Nanobody variants against a VOC domain-containing protein

The target is a VOC domain-containing protein from the PVC group of bacteria. The site addressed by the nanobody spans a helix, a neighboring strand and the loops at either end of that strand.

Target sequence: MNVERVKYVIWANDMDRALNFYETVFDGEIAKRSEVISEVVVAGATIGIHGGGEGSVTWTGMTFQVADVVQGASEVKAAGGTLTREPQEEDGEPPHLAMCRDPEGNEFMLTRKRS

Starting nanobody sequence: QVQLVESGGGLVQAGDSLRLSCAASGRTVSNLAMAWFRQAPGKEREFVAAIPLHGLSTFYADSVRGRFTISKDNAKNTVNLRMNSLKSEDTAIYYCAASRRFSPRKAADPDYYDYWGQGTQVTVSS

In silico complex, binder last:
């Protein structure tokens, strides 16, 4: 089997709200918009967004590695997302994890590269 | 495939308001990122404003922020530029541009847009 592409698929109740979130928070490129299936590219990875989501909380397994988890968590909240686990400093090290939810109910992590 | 036609240009006095319109055909504006660029004589084409496919955010050049407003009209399949408090420095040919995709980082890059209108002249006299 020859794989030509791998993409993540998440669900959206409000497609444009979802597109705006990933564009705003992650500087995502909207590569395709439709009412049924849209695509956003973040750091070379494609996030497929399927319409018809009902707002159910869903752990997606998506993990976004960023330089600053505290700043990233702030941006998630400012764009209409929520935190399910606040970033916390441990042993004088910057926080390495935040647990987040987008406006559509999709849960994901922000992480940082550990030294 | 996608065609763009600007209208609403003209001669106005400094301090006046003007509304430009860009009619799209071949694709709905809900599936196009739209932008306005302008070019004054002897200058390079410069970014004015952009609106993504979803229409929920807007982007402006610093020189027009607070004075100009970009918006979409899905019923008419147009993108509009409302220009308030016009200055002589706003004198230019205004171009409508479109792309099937949108990145905030590339919103001001003319090479990012695949479709262009013919332009409409705006002249602001003192």
């Amino acid at each position: 089997m020859n794989v030509e592409r791998v993409k993540y698929v998440i669900w959206a109740n409000d497609m444009d709200r979802a597109l705006n979130f990933y564009e705003t928070v992650f500087d995502g490129e909207i590569a395709k918009r439709s009412e049924v299936i849209s695509e956003v590219v973040v750091a070379g990875a494609t996030i497929g967004i399927h319409g018809g989501g009902e707002g159910s909380v869903t752990w997606t397994g998506m993990t976004f590695q960023v330089a600053d988890v505290v700043q990233g968590a702030s941006e998630v909240k400012a764009a209409g997302g929520t935190l399910t686990r606040e970033p916390q400093e441990e042993d004088g090290e910057p926080p390495h994890l935040a647990m987040c939810r987008d406006p559509e109910g999709n849960e994901f992590m922000l992480t940082r590269k550990r030294s | 495939q996608v065609q763009l036609v600007e209208s609403g240009g003209g001669l106005v006095q400094a301090g006046d308001s003007l509304r430009l319109s860009c009619a799209a055909s071949g694709r709905t504006v809900s599936n196009l990122a739209m932008a306005w660029f302008r070019q004054a004589p002897g200058k390079e084409r410069e970014f004015v404003a952009a609106i993504p496919l979803h229409g929920l955010s807007t982007f402006y050049a610093d020189s027009v922020r607070g004075r100009f407003t970009i918006s979409k009209d899905n019923a008419k399949n147009t993108v509009n530029l409302r220009m308030n408090s016009l200055k002589s420095e706003d004198t230019a040919i205004y171009y409508c541009a479109a792309s099937r995709r949108f990145s905030p980082r590339k919103a001001a890059d003319p090479d990012y847009y695949d479709y262009w209108g013919q332009g409409t002249q705006v002249t602001v006299s003192s």

On the target, the helix contributes D16, R17, L19, N20, E23 and T24. A loop carrying D27 and G28 leads into the strand at E29, I30, A31 and K32, followed by loop residues R33 and S34. Numbering is sequential along each chain and follows no antibody scheme.

All structures here are computed, and every binding outcome is inferred from them rather than measured. Each candidate is made from and compared with the reference, the best design so far, which at first is the starting nanobody.

What does R105V, in the binder's CDR3, do to the complex?

Prediction: R105V is predicted to destabilize the complex severely, and the reference stays. Binder R105 lies against target D27 and forms a salt bridge with it, whereas the valine candidate has no reliable binding pose. A short, uncharged side chain probably cannot replace that pairing with an acidic loop residue.

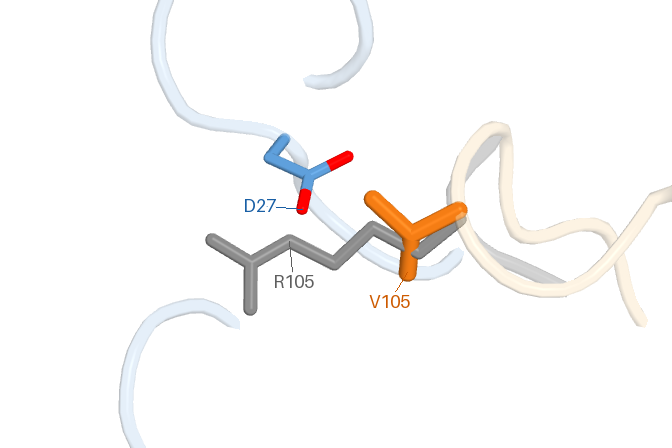
R105V is overlaid on the reference pose near target D27, with the old side chain in gray, the new one in orange and the target in blue. Only one of the repeated predictions is pictured each time, with dashes for its possible hydrogen bonds; the discussion ignores those that don't recur across predictions.

How does S30T, in CDR1, fare?

Prediction: S30T is a large predicted loss and is dropped. Binder S30 hydrogen-bonds to target R33 through its backbone, and with threonine the nanobody cannot be placed with confidence. Threonine has the same backbone groups, so this contact alone does not explain the result.

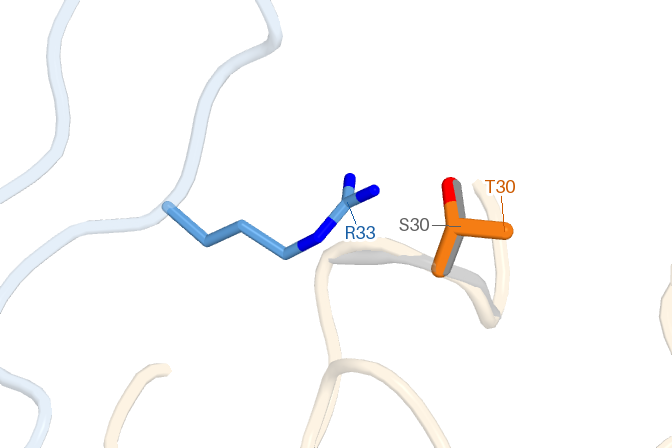
S30T is overlaid on the reference pose beside target R33.

What follows from R101K, which exchanges one basic residue for another in CDR3?

Prediction: A large loss is predicted, so arginine stays. Binder R101 rests against target A31, while the lysine candidate yields no dependable complex. Since the charge is preserved, the reach or flat guanidinium group of arginine may be what suits this stretch of strand.

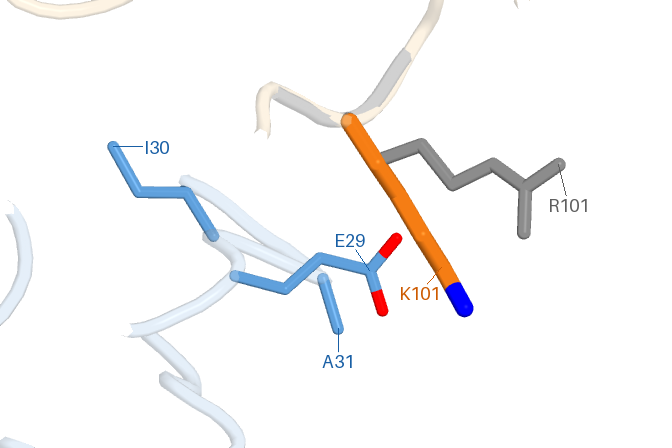
R101K is laid onto the reference pose with target E29, I30 and A31.

Where does Y112R, later in CDR3, leave the design?

Prediction: Y112R is predicted to destabilize the complex strongly and is set aside. Binder Y112 hydrogen-bonds to target E29, and after the change the binding pose is uncertain. Arginine could in principle pair with glutamate, so the ring's shape and the placement of its hydroxyl seem to matter more here than opposite charge.

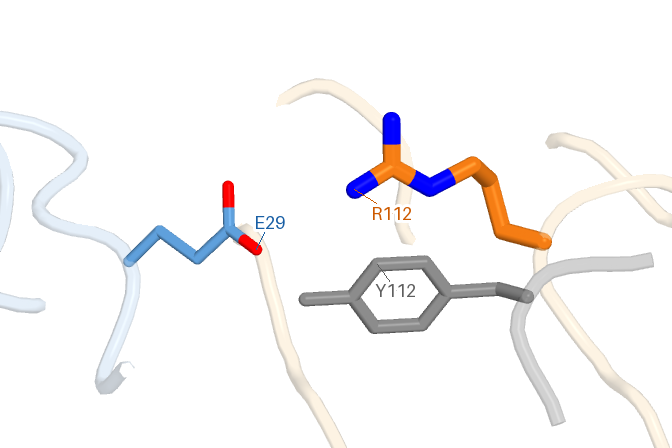
Y112R is shown with target E29.

What is the effect of F59Y, which adds a hydroxyl to a CDR2 ring?

Prediction: Against this reference, F59Y is a large predicted loss and is not kept. Binder F59 only grazes target E23, and the tyrosine candidate has no trustworthy pose. So slight a contact does not account for so large an effect.

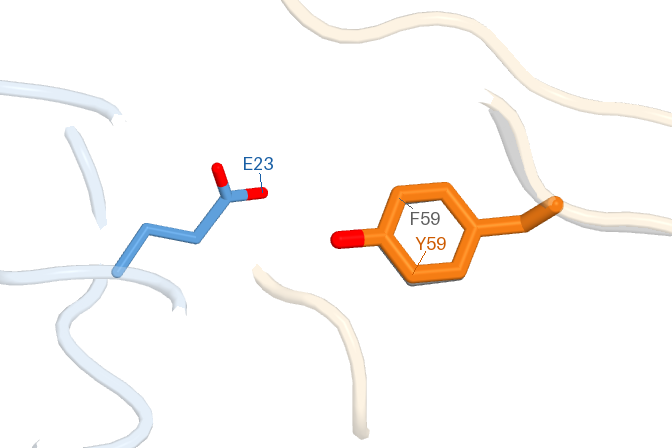
F59Y is overlaid on the reference pose near target E23.

How does the complex respond to N31Y in CDR1?

Prediction: The change is predicted to destabilize it greatly, leaving the reference as it is. Binder N31 hydrogen-bonds to target R33, but no convincing arrangement emerges with tyrosine. A compact amide may meet that arginine at a distance the much longer aromatic side chain cannot match.

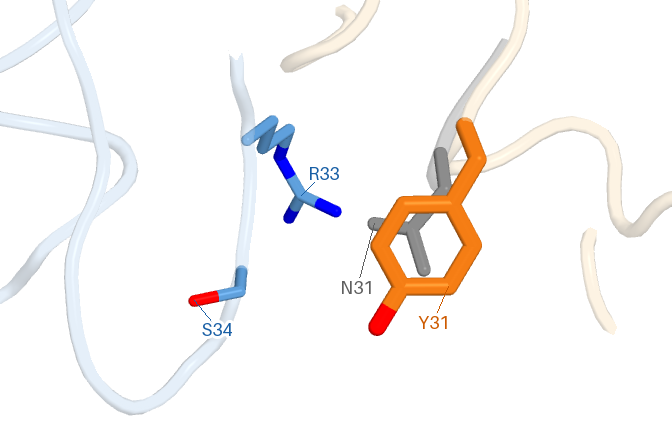
N31Y is shown with target R33 and S34.

What happens with L53I, a swap between isomers in CDR2?

Prediction: L53I brings a large predicted loss, and leucine is retained. Binder L53 nestles against target I30 and R33, while the isoleucine candidate lacks a well-supported pose. Size and hydrophobicity hardly differ, which suggests that branching closer to the backbone spoils the fit.

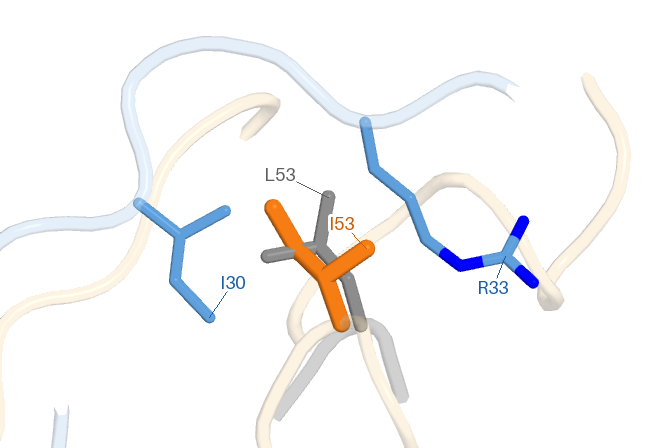
L53I is laid onto the reference pose beside target I30 and R33.

What does the charge reversal R100E do in CDR3?

Prediction: R100E is predicted to stabilize the complex, and this candidate becomes the reference. Binder R100 only brushes target I30 and A31, and E100 is similarly marginal, near A31 and K32. Direct contacts do not explain the gain. One possibility is that a negative charge is more comfortable than a positive one near target K32, and another is that it alters how CDR3 sits.

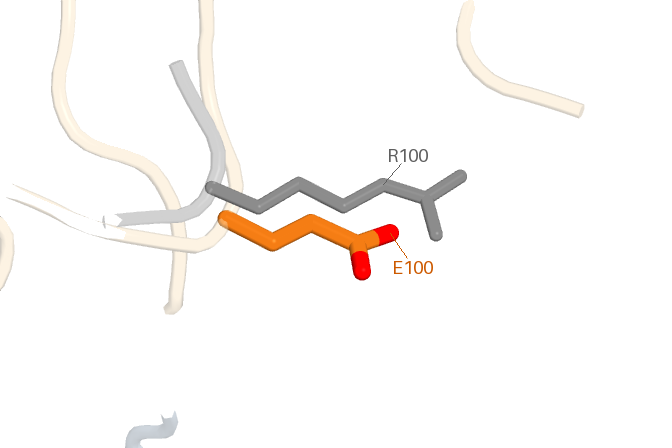
R100E is shown with no target residue close enough to be drawn.

With E100 in place, how does P104Y in CDR3 compare?

Prediction: It is a large predicted loss and is discarded. Binder P104 sits against target E23 in the starting complex, and with tyrosine the nanobody's placement becomes doubtful. The bulky ring may be hard to accommodate where the target helix gives way to a loop.

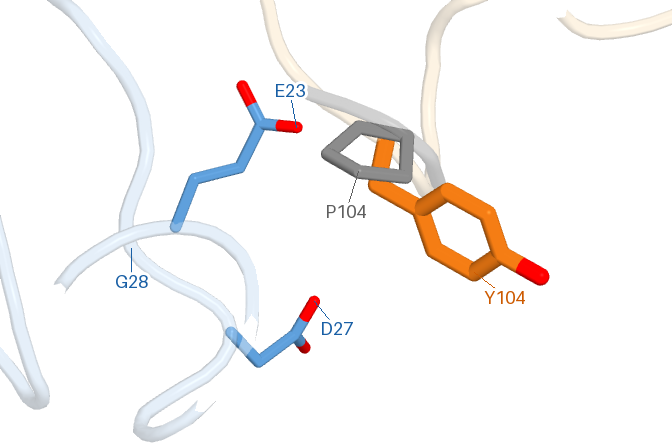
P104Y is overlaid on the reference pose with target E23, D27 and G28.

What comes of R105N, which puts a polar amide at this CDR3 position?

Prediction: R105N is predicted to destabilize the complex sharply, so R105 remains. The change removes the binder's arginine from its salt bridge with target D27 and leaves no reliable pose. Asparagine, like valine, is short and neutral, suggesting that polarity cannot stand in for length and positive charge.

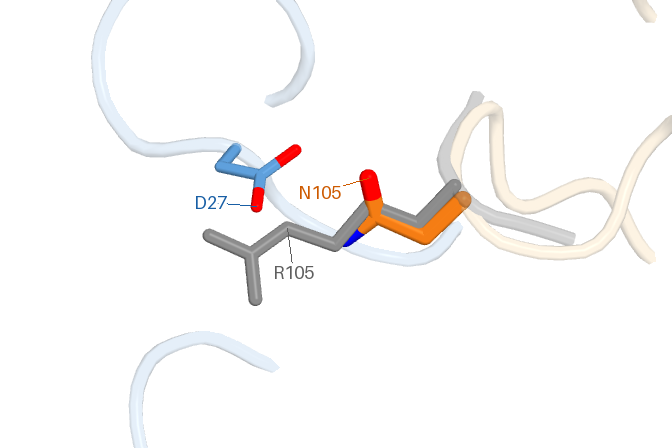
R105N is laid onto the reference pose near target D27.

How does R101E, a charge reversal next to binder E100, turn out?

Prediction: The predicted loss is large, and the reference holds. Binder R101 lies on target A31, whereas the glutamate candidate cannot be positioned dependably. Repulsion from nearby target E29 could contribute, although the loss with lysine indicates that charge is not the whole explanation.

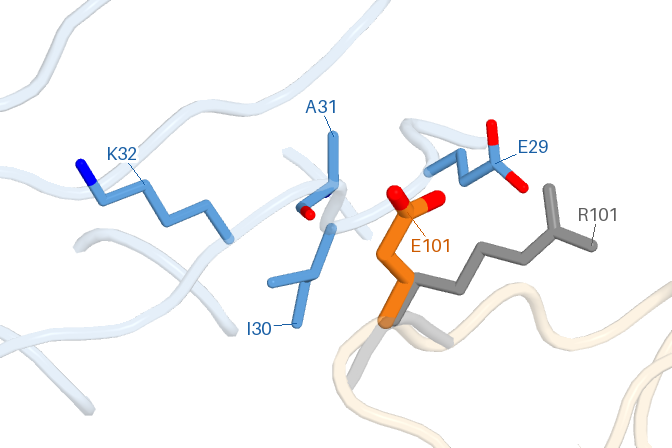
R101E is overlaid on the reference pose along target E29, I30, A31 and K32.

What does F59Y do in a reference that carries R100E?

Prediction: Here F59Y is a predicted gain, and R100E+F59Y becomes the reference. Where binder F59 scarcely reaches target E23, Y59 presses against it and forms a hydrogen bond, as suits a hydroxyl facing a carboxylate. Binder S57 also gains a hydrogen bond to E23, and binder P104 comes to rest against target D27.

The two F59Y candidates differ only at binder position 100, so the predicted effect of tyrosine depends on that background. The contacts do not reveal how the positions are coupled.

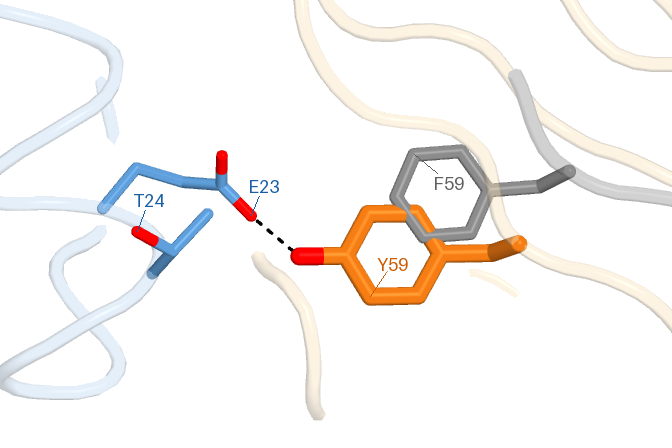
F59Y is shown with target E23 and T24.

What is the outcome of F102L in CDR3?

Prediction: F102L is predicted to destabilize the complex severely and is not carried forward. Binder F102 leans on target E23 and makes a backbone-to-backbone hydrogen bond with target I30, while leucine gives no credible pose. Leucine could make the same backbone bond, so the aromatic ring may be needed to hold the loop against the strand.

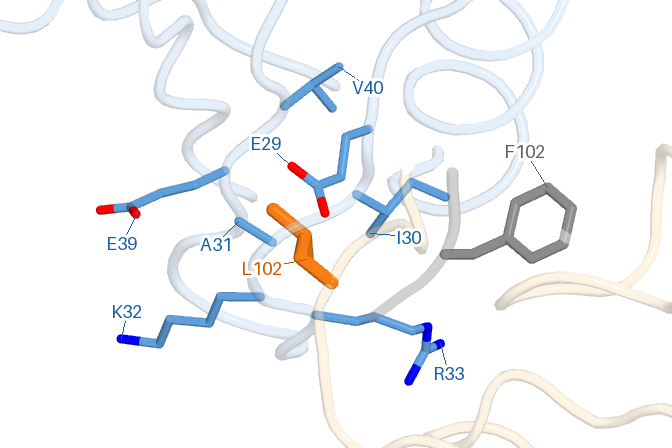
F102L is laid onto the reference pose among target residues including E29, I30, A31, E39 and V40.

How does P104R, which adds a positive charge to CDR3, affect the design?

Prediction: P104R is predicted to stabilize the complex and joins the reference. Binder P104 lies against target E23 and D27. R104 instead forms a salt bridge with D27 and a hydrogen bond to the backbone of target T24. A flexible, positive side chain plausibly suits this acidic helix end in a way that rigid, neutral tyrosine does not, though P104Y is assessed on an earlier reference.

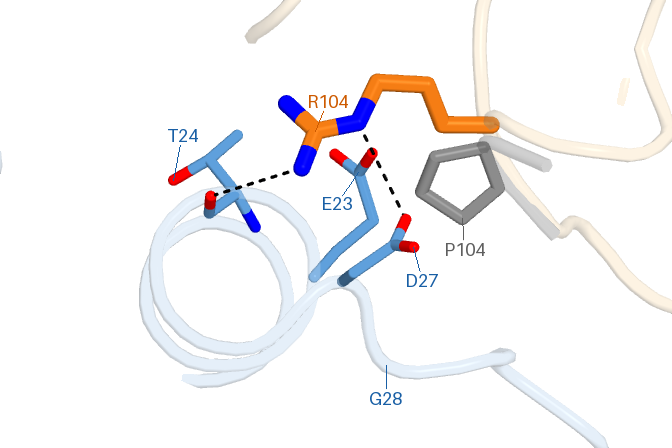
P104R is shown with target E23, T24, D27 and G28.

What results from R101F, which places an aromatic ring by the target strand?

Prediction: R101F is a large predicted loss, and the reference is unchanged. In this reference, binder R101 forms a salt bridge with target E29 as well as resting on A31. Phenylalanine cannot make that bridge, and its candidate has no dependable pose. Taken with lysine and glutamate, this suggests that both the charge and the shape of arginine matter.

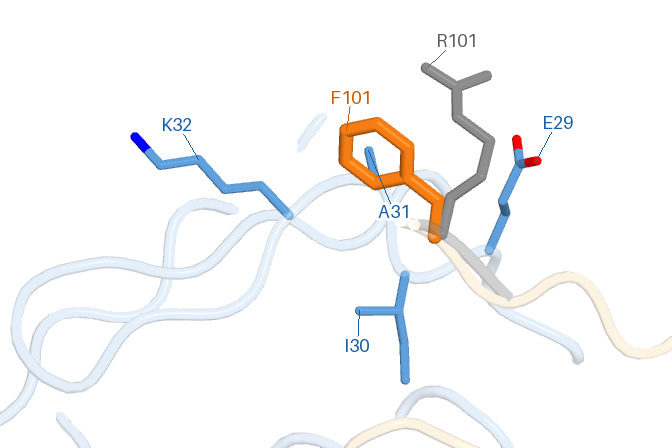
R101F is overlaid on the reference pose along target E29, I30, A31 and K32.

The best design overall is F59Y+R100E+P104R, a large predicted gain over the start, with a confidently modelled interface.

Final nanobody sequence: QVQLVESGGGLVQAGDSLRLSCAASGRTVSNLAMAWFRQAPGKEREFVAAIPLHGLSTYYADSVRGRFTISKDNAKNTVNLRMNSLKSEDTAIYYCAASERFSRRKAADPDYYDYWGQGTQVTVSS

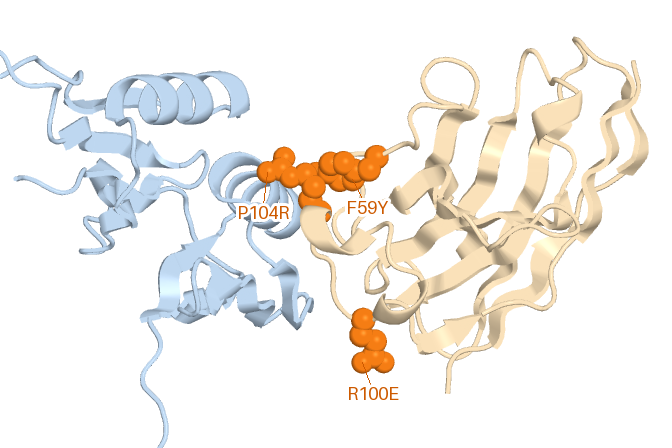
The whole final complex is shown with the target in pale blue, the binder in pale orange and the side chains changed by F59Y+R100E+P104R as orange spheres.

For this target, the predictions favor a binder whose CDR3 meets the acidic loop and strand with long, basic side chains. Binder R104 and R105 pair with target D27, while binder R101 and K106 pair with target E29, which also contacts binder S103 and hydrogen-bonds to binder Y112. An aromatic F102 is favored where the binder's backbone meets target I30. Positive charge is not preferred everywhere, since glutamate outranks arginine at binder position 100, on the fringe of the interface.

Along the target helix, the predictions favor hydrogen bonds to E23 from binder H54, S57 and Y59, with the tyrosine a gain only alongside binder E100. Binder H54 and L56 cover target D16 and N20. Target R33 is held by the binder's S30 backbone, the small amide of N31 and the leucine at 53.

The predictions argue against short, neutral residues at binder position 105, lysine, glutamate or phenylalanine at 101, tyrosine at 31 or 104, and arginine at 112. Even the conservative changes S30T, L53I and F102L are large predicted losses, so exact side-chain shape appears to matter along with chemical class.